Client: My target is the plasmid maintenance system killer protein. The site mixes greasy helical side chains, polar groups and a strand's backbone, so a binder has to cover nonpolar surface while satisfying hydrogen bonds.

The target sequence is: MQLKFVTNYLYLLFTDPYFQDKQIGIKATGAYRLIVNYLLSVHRISDLYQASFLNLSQCNDGSGHYSITVNSKCNLIIQIENEQIVLHRLDLQDHQK

My starting nanobody is: EVQLVESGGGLVQPGGSLTLSCAASGSDFSIIIMAWYRQAPGKKRELVAGIGSNGGTLYMDSVKGRFTISRDNAKNSVYLQMNSLRAEDTAVYYCAAVALIDPEVLEIKLYWGQGTLVTVSS

Folding the sequences together gives this model.
């Protein structure tokens, strides 16, 4: 599967093992990298919809984008188009509940 | 187009060691990550280890301390040193390369080798 990164941040977070974002932390970074590796390995978009461990869900903001759970604090927002996946951003839940 | 040629698979006893090798060729693209995946019968293909061009590594938990990935950027080659092999390590091992196919839009693609069988059995 071909992937596009909307920002250099998302690209570096995947491609540079030494690139770190202290706000999301090491665990979220590792989970992000595993998810991106999985997305790369997908043969068909239809297989993506059947991968329940992603918790893939449609965003409720009218964008037509999808959300993937990275961890309890972090979601990856993607767009699916013509047999490729576009990685838009990480959404952080900065909650102290 | 990236082409990957794997070698080093075979039969080995439990506790033994094996080195897998992979060479990339025909690269019109920058190879940003090289990796090893494996697929056991009836299971999904899974990432085993990856290495970036700057030498940073990633390992799945079950192989940490037993497997070592290394890369020779001059030869466009990646190696997997597998030590303390167990029966559960039996799988077809695939070399993979992540190429930057369009740097203007940060587009990447994963290329696969043909696979090499590793069997760990007494």
């Amino acid at each position: 599967m071909q992937l596009k990164f909307v920002t250099n941040y998302l690209y570096l977070l995947f491609t540079d093992p030494y690139f770190q974002d202290k706000q999301i932390g090491i665990k979220a970074t590792g989970a992000y990298r595993l998810i991106v590796n999985y997305l790369l390995s997908v043969h068909r978009i239809s297989d993506l919809y059947q991968a329940s461990f992603l918790n893939l869900s449609q965003c409720n903001d009218g964008s037509g984008h999808y959300s993937i759970t990275v961890n309890s604090k972090c979601n990856l927002i993607i767009q699916i188009e013509n047999e490729q996946i576009v990685l838009h951003r990480l959404d952080l839940q900065d909650h102290q509940k | 187009e990236v082409q990957l040629v794997e070698s080093g698979g075979g039969l080995v006893q439990p506790g033994g060691s094996l080195t897998l090798s992979c060479a990339a060729s025909g690269s019109d693209f920058s190879i940003i990550i090289m990796a090893w995946y494996r697929q056991a019968p009836g299971k999904k293909r899974e990432l085993v280890a990856g290495i970036g061009s700057n030498g940073g590594t990633l390992y799945m938990d079950s192989v940490k301390g037993r497997f070592t990935i290394s890369r020779d950027n001059a030869k466009n080659s990646v190696y997997l040193q597998m030590n303390s092999l167990r029966a559960e390590d039996t799988a077809v091992y695939y070399c993979a390369a992540v190429a930057l196919i369009d740097p203007e839009v940060l587009e990447i693609k994963l290329y696969w080798g043909q696979g090499t069988l590793v069997t760990v059995s007494s």

Consultant: Every structure and binding outcome here is a prediction from a modelled interface, not a measurement. Numbering is sequential along each chain, without an antibody scheme.

At the start, the binder's CDR3 runs alongside a target strand, with Leu106 and Ile108 making backbone hydrogen bonds to target Phe5 and Leu3, respectively. CDR1 meets the target helix bearing Tyr11, Phe14 and Thr15, while CDR2 reaches the target loop from Asp16 to Tyr18. I call the best design so far the parent, and each mutant is built on it and compared with it.

Client: What does L110F do in CDR3?

Consultant: Predicted affinity falls sharply, so the parent stays. Binder Leu110 rests against the target's helical Leu40 and Ser41, whereas the mutant cannot be placed reliably on the target. A rigid ring may not fit there.

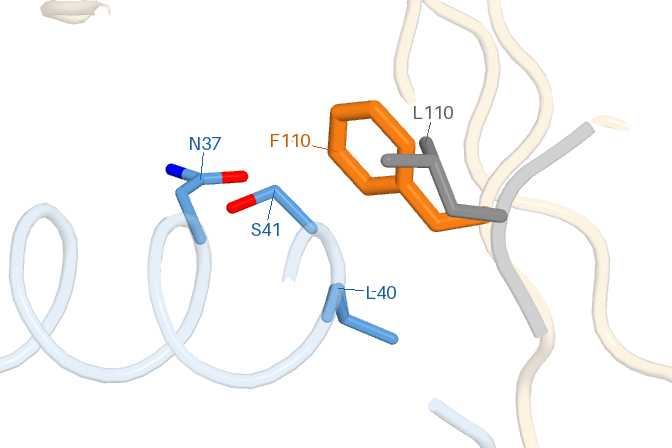
L110F beside target Asn37, Leu40 and Ser41, with the old side chain gray, the new one orange and target residues blue. Only one of the repeated predictions is pictured each time, with dashes for its possible hydrogen bonds; the text follows the consensus of the predictions, so the two can differ.

Client: And E107I, in the same loop?

Consultant: Predicted affinity rises, and this mutant becomes the parent. Glu107 touches target Lys4; isoleucine keeps that contact and adds target Gln2, although binder Val105 loses touch with Lys4. Covering the carbon stems of these polar residues seems more useful than offering lysine an opposite charge.

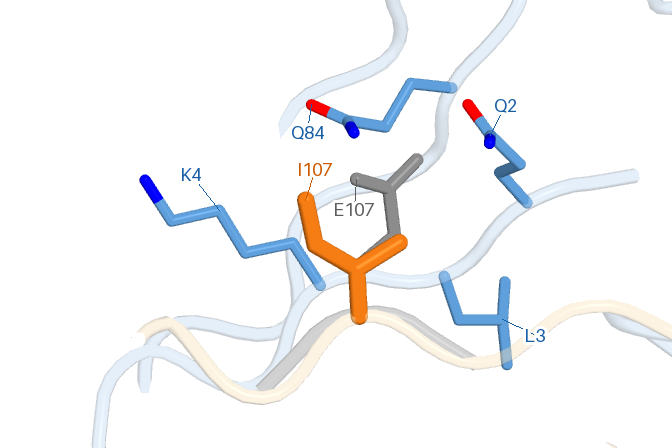
E107I with target Gln2, Leu3, Lys4 and Gln84.

Client: What about a charged side chain, with L110R?

Consultant: Predicted binding is stronger, and the edit is carried forward. Arginine retains the contact with target Leu40, gives up Ser41, and hydrogen-bonds to both the backbone and side chain of target Asn37. Its flexible stem and polar tip probably suit this mixed patch. The gain comes even though binder Val98 leaves target Leu40, and binder Ile101 and Lys109 leave target Gln2.

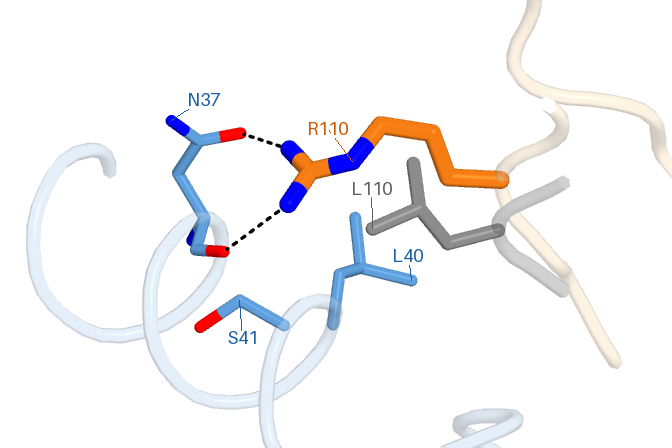
L110R with target Asn37, Leu40 and Ser41.

Client: How does I108W fare in CDR3?

Consultant: It is expected to hurt badly and is dropped. In the parent, Ile108 bonds to the backbone of target Leu3 and nestles among target Phe5, Phe14 and Leu40. No dependable arrangement emerges with tryptophan, which suggests that this hydrophobic hollow is too small for it.

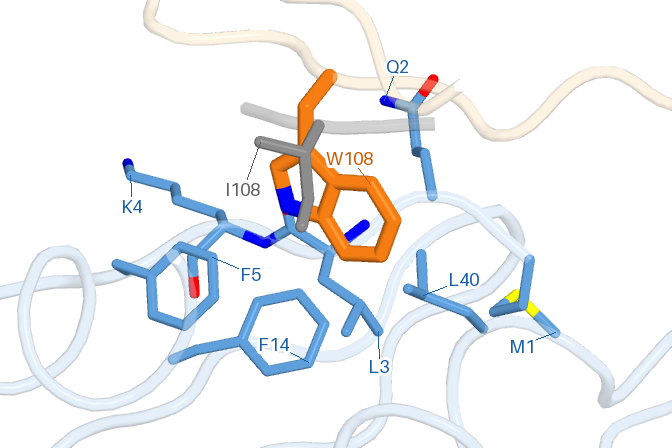
I108W overlaid on the parent's pose, with target residues including Leu3, Phe5, Phe14 and Leu40.

Client: What happens with I107H?

Consultant: Predicted affinity is much lower, so isoleucine stays. Histidine touches and hydrogen-bonds to target Gln2, which binder Lys109 also meets again, but the contact with target Lys4 disappears. The new bond apparently cannot replace aliphatic cover across both target side chains.

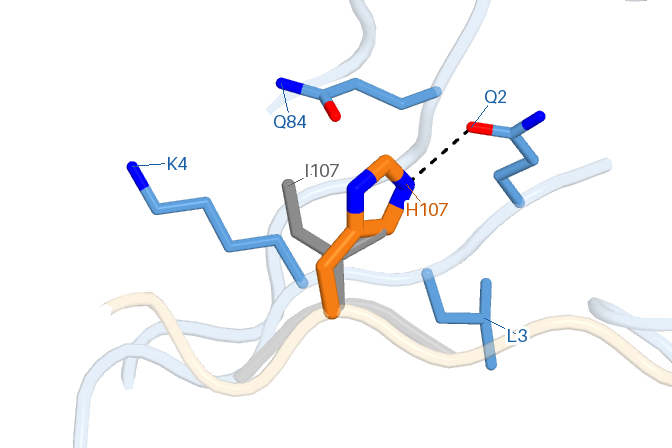
I107H with target Gln2, Leu3, Lys4 and Gln84.

Client: And a smaller residue, I108V?

Consultant: Predicted binding is about the same, and the parent stands. Valine preserves the backbone bond to target Leu3 and the contact with Phe5, but falls short of target Phe14 and Leu40. Filling the hollow completely seems unnecessary.

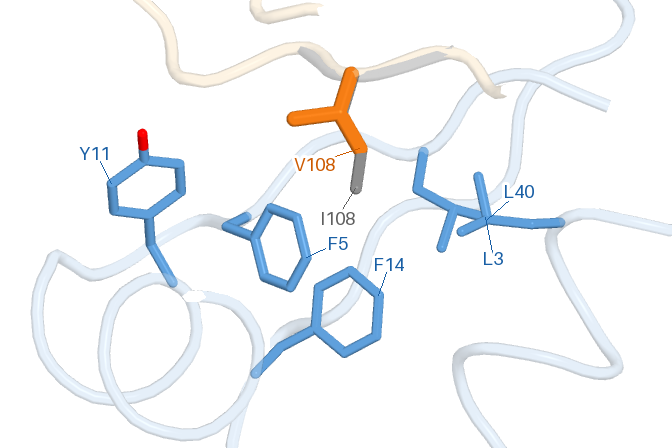
I108V with target Leu3, Phe5, Tyr11, Phe14 and Leu40.

Client: What does L58R do in CDR2?

Consultant: It is predicted to be harmless, with no gain to carry forward. Binder Leu58 has no lasting contact with the target, and arginine puts a positive charge near target Arg33. Like charges repel, but water may screen them here.

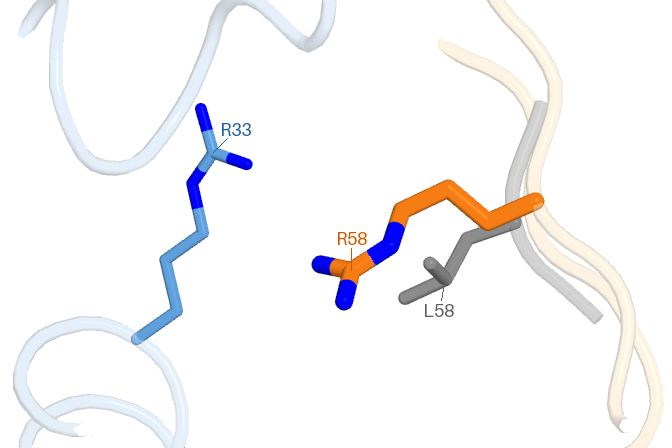
L58R with target Arg33.

Client: How about swapping isomers, with I107L?

Consultant: Predicted affinity hardly moves, so Ile107 remains. Leucine covers target Gln2 and Lys4 as isoleucine does. Binder Ile101 and Lys109 regain Gln2, and binder Val105 regains Lys4, without evident benefit. Aliphatic character seems to matter more than where the side chain branches.

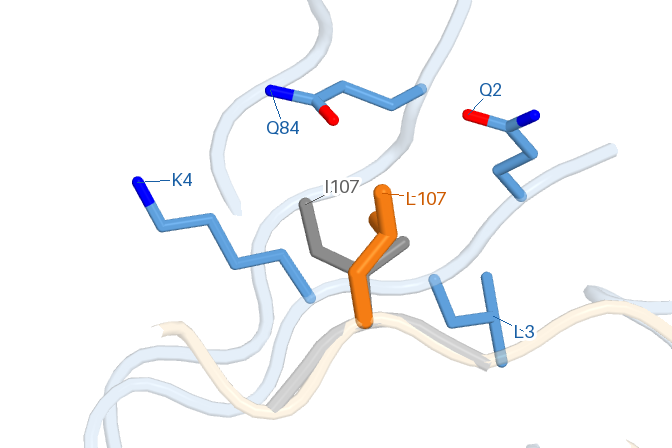
I107L with target Gln2, Leu3, Lys4 and Gln84.

Client: What comes of G56W in CDR2?

Consultant: Predicted binding is essentially unchanged, and glycine stays. Gly56 only grazes target Pro17 and Tyr18. Tryptophan lies against Pro17 and hydrogen-bonds to the backbone of target Thr15, while binder Leu106 picks up target Asn8. However, binder Asn54 loses its hydrogen bond to target Asp16 and its contact with Tyr18, so gains and losses may cancel.

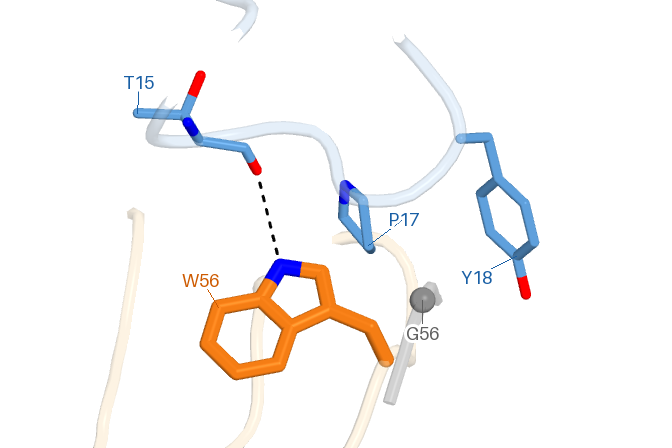
G56W with target Thr15, Pro17 and Tyr18.

Client: And I32V, in CDR1?

Consultant: This edit is expected to help, and it joins E107I+L110R in the parent. Ile32 touches target Tyr11 and Thr15. Valine keeps only Thr15, which neighbouring binder Ile33 now reaches too. The shorter side chain may let CDR1 settle more comfortably against the helix.

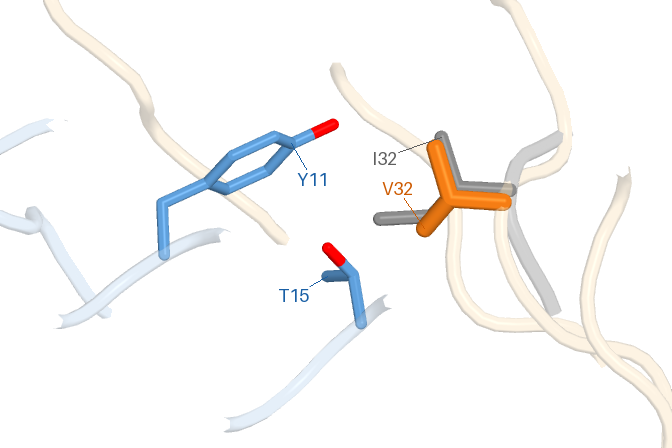
I32V with target Tyr11 and Thr15.

Client: What does I108V do in this new parent?

Consultant: Predicted affinity again holds level, and Ile108 is retained. Valine keeps the backbone bond to target Leu3 and still meets Phe5, but sheds the packing against target Leu3, Phe14 and Leu40. The tolerance for a smaller residue thus appears in both backgrounds.

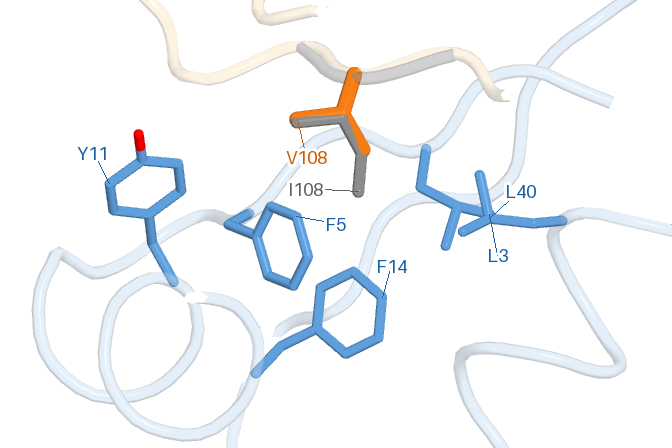
I108V with target Leu3, Phe5, Tyr11, Phe14 and Leu40.

Client: How does L100Y fare in CDR3?

Consultant: Predicted binding is far weaker, so leucine stays. Leu100 leans on target Tyr11. Tyrosine does so too and adds a hydrogen bond to it, while binder Ile101 regains target Gln2. These contacts do not explain the loss.

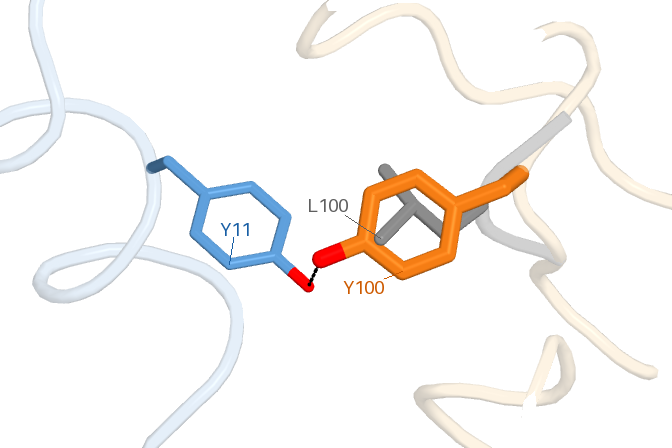
L100Y with target Tyr11.

Client: And I107L, now that the binder carries Val32?

Consultant: It is predicted to be neutral, leaving the parent as it is. Either isomer spans target Gln2 and Lys4. With leucine, binder Ile101 and Val105 also recover their respective contacts with those residues, again to no apparent advantage.

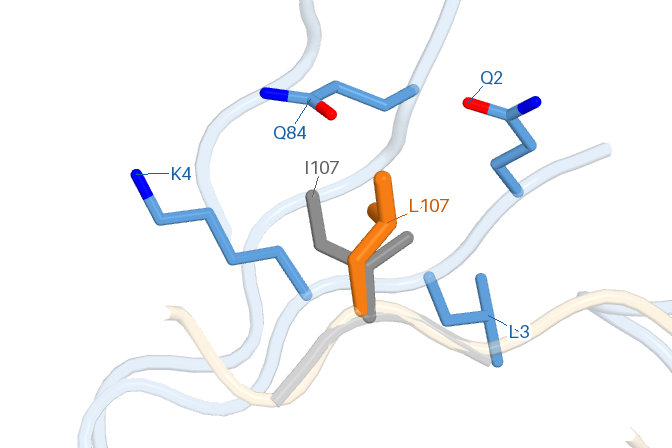
I107L with target Gln2, Leu3, Lys4 and Gln84.

Client: What about the same swap elsewhere in CDR3, I101L?

Consultant: There is no real change in predicted affinity, and the edit is not adopted. Both residues merely brush target Gln2, so this position probably contributes little.

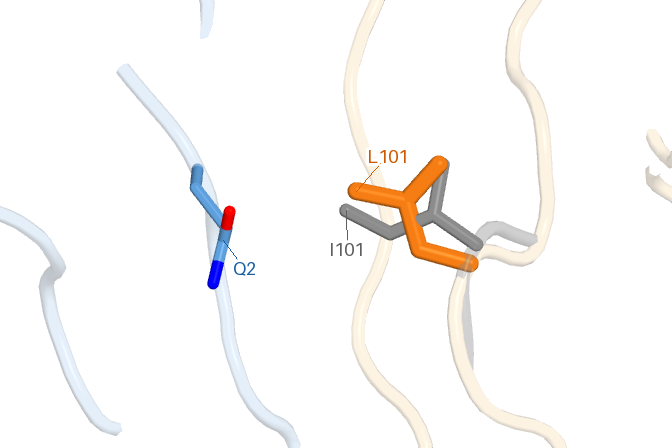
I101L with target Gln2.

Client: What does G52D do in CDR2?

Consultant: Predicted affinity falls, and glycine is kept. Gly52 skims target Thr15 and Pro17. Aspartate makes fuller contact with Pro17, but binder Asn54 loses target Asp16 and Tyr18, and binder Ile33 loses target Thr15. The added side chain may displace the loop, and its charge may be unwelcome near Asp16.

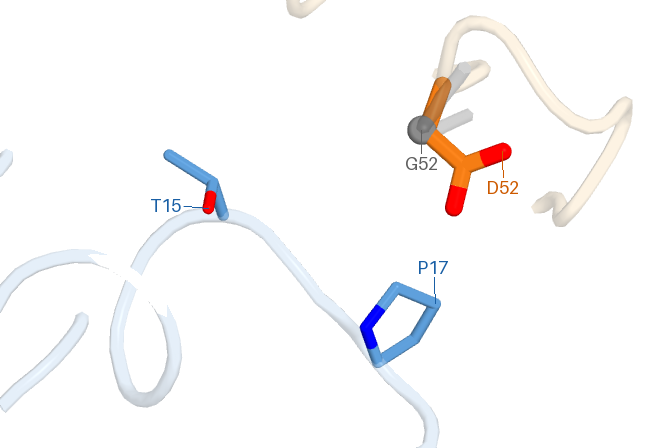
G52D with target Thr15 and Pro17.

Client: And G56L, nearby?

Consultant: It is predicted to be harmful and is set aside. Leucine presses against target Pro17, which glycine scarcely reaches, but the bond from binder Asn54 to target Asp16 goes, as does the contact of binder Ile33 with target Thr15. Tryptophan also breaks that bond, but perhaps compensates through its own hydrogen bond, which leucine's side chain cannot make.

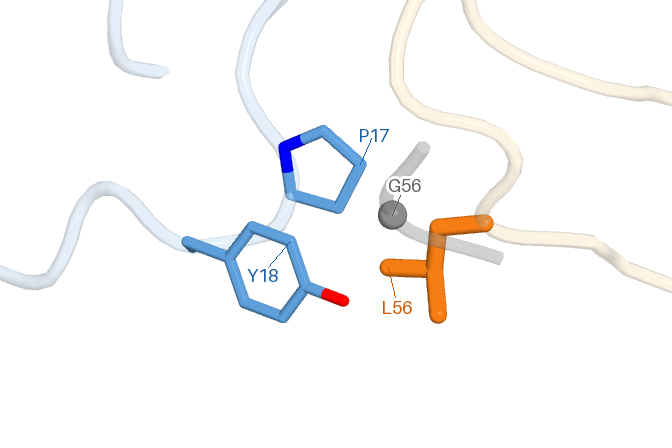
G56L with target Pro17 and Tyr18.

Client: What happens with R110T?

Consultant: Predicted binding is weaker, so arginine remains. Threonine loses the hydrogen bonds to target Asn37 and hardly reaches Leu40. Binder Val98 and Ile101 return to target Leu40 and Gln2, respectively, without making up the difference. Threonine is polar but probably too short.

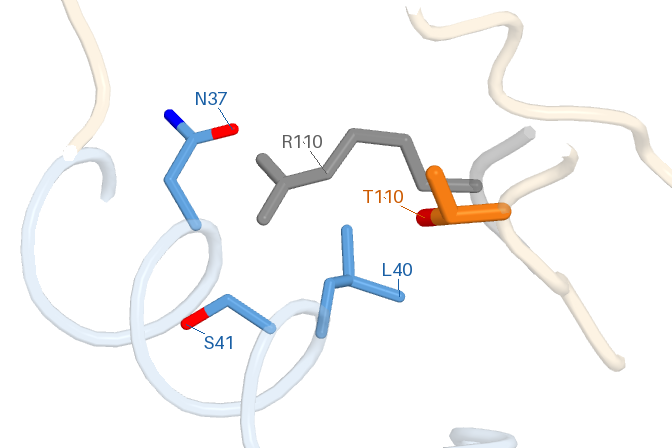
R110T with target Asn37, Leu40 and Ser41.

Client: How about I108Y?

Consultant: Predicted affinity is far lower, and the parent is unchanged. Ile108 pairs with the target strand and sits among target Leu3, Phe5, Phe14 and Leu40, while the mutant has no trustworthy bound arrangement. As with tryptophan, the ring probably overfills the hollow.

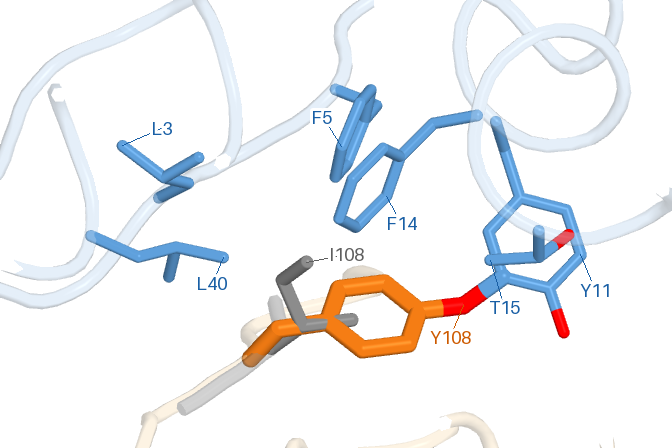
I108Y with target Leu3, Phe5, Tyr11, Phe14, Thr15 and Leu40.

Client: Which design comes out best overall?

Consultant: It is I32V+E107I+L110R, whose interface is confidently modelled and whose predicted affinity is much higher than the starting nanobody's.

Its sequence is: EVQLVESGGGLVQPGGSLTLSCAASGSDFSIVIMAWYRQAPGKKRELVAGIGSNGGTLYMDSVKGRFTISRDNAKNSVYLQMNSLRAEDTAVYYCAAVALIDPEVLIIKRYWGQGTLVTVSS

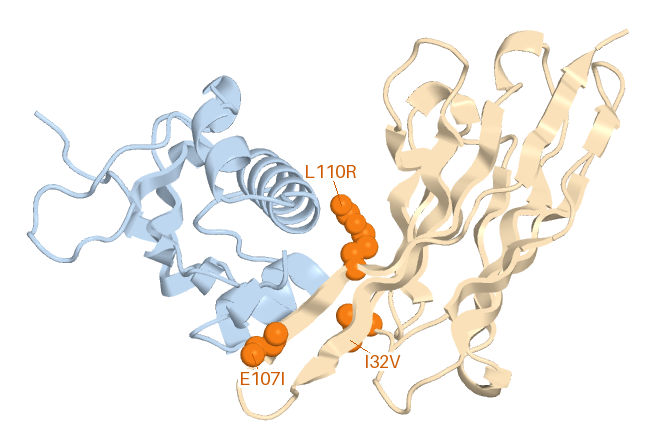
The final complex, with the target pale blue, the binder pale orange and the side chains from I32V+E107I+L110R as orange spheres.

Client: So what does this target want from a binder?

Consultant: The predictions favor a CDR3 that pairs with the target strand through binder Leu106 and Ile108, whose side chains cover the neighbouring hydrophobic surface. Binder position 108 suits isoleucine or valine, and 107 suits isoleucine or leucine lying across target Gln2 and Lys4. At binder position 110, arginine does best of the residues tried, reaching along target Leu40 to hydrogen-bond with Asn37.

Around that core, they favor binder Leu100 against target Tyr11, compact binder Val32 and Ile33 against the same helix, and glycines at binder positions 52 and 56, which leave Asn54 bonded to target Asp16, though tryptophan at 56 is tolerated. In the binder, they argue against aspartate at 52, leucine at 56, threonine at 110 and, most strongly, the aromatic rings tried at 100, 107, 108 and 110, even where a ring brings a new hydrogen bond.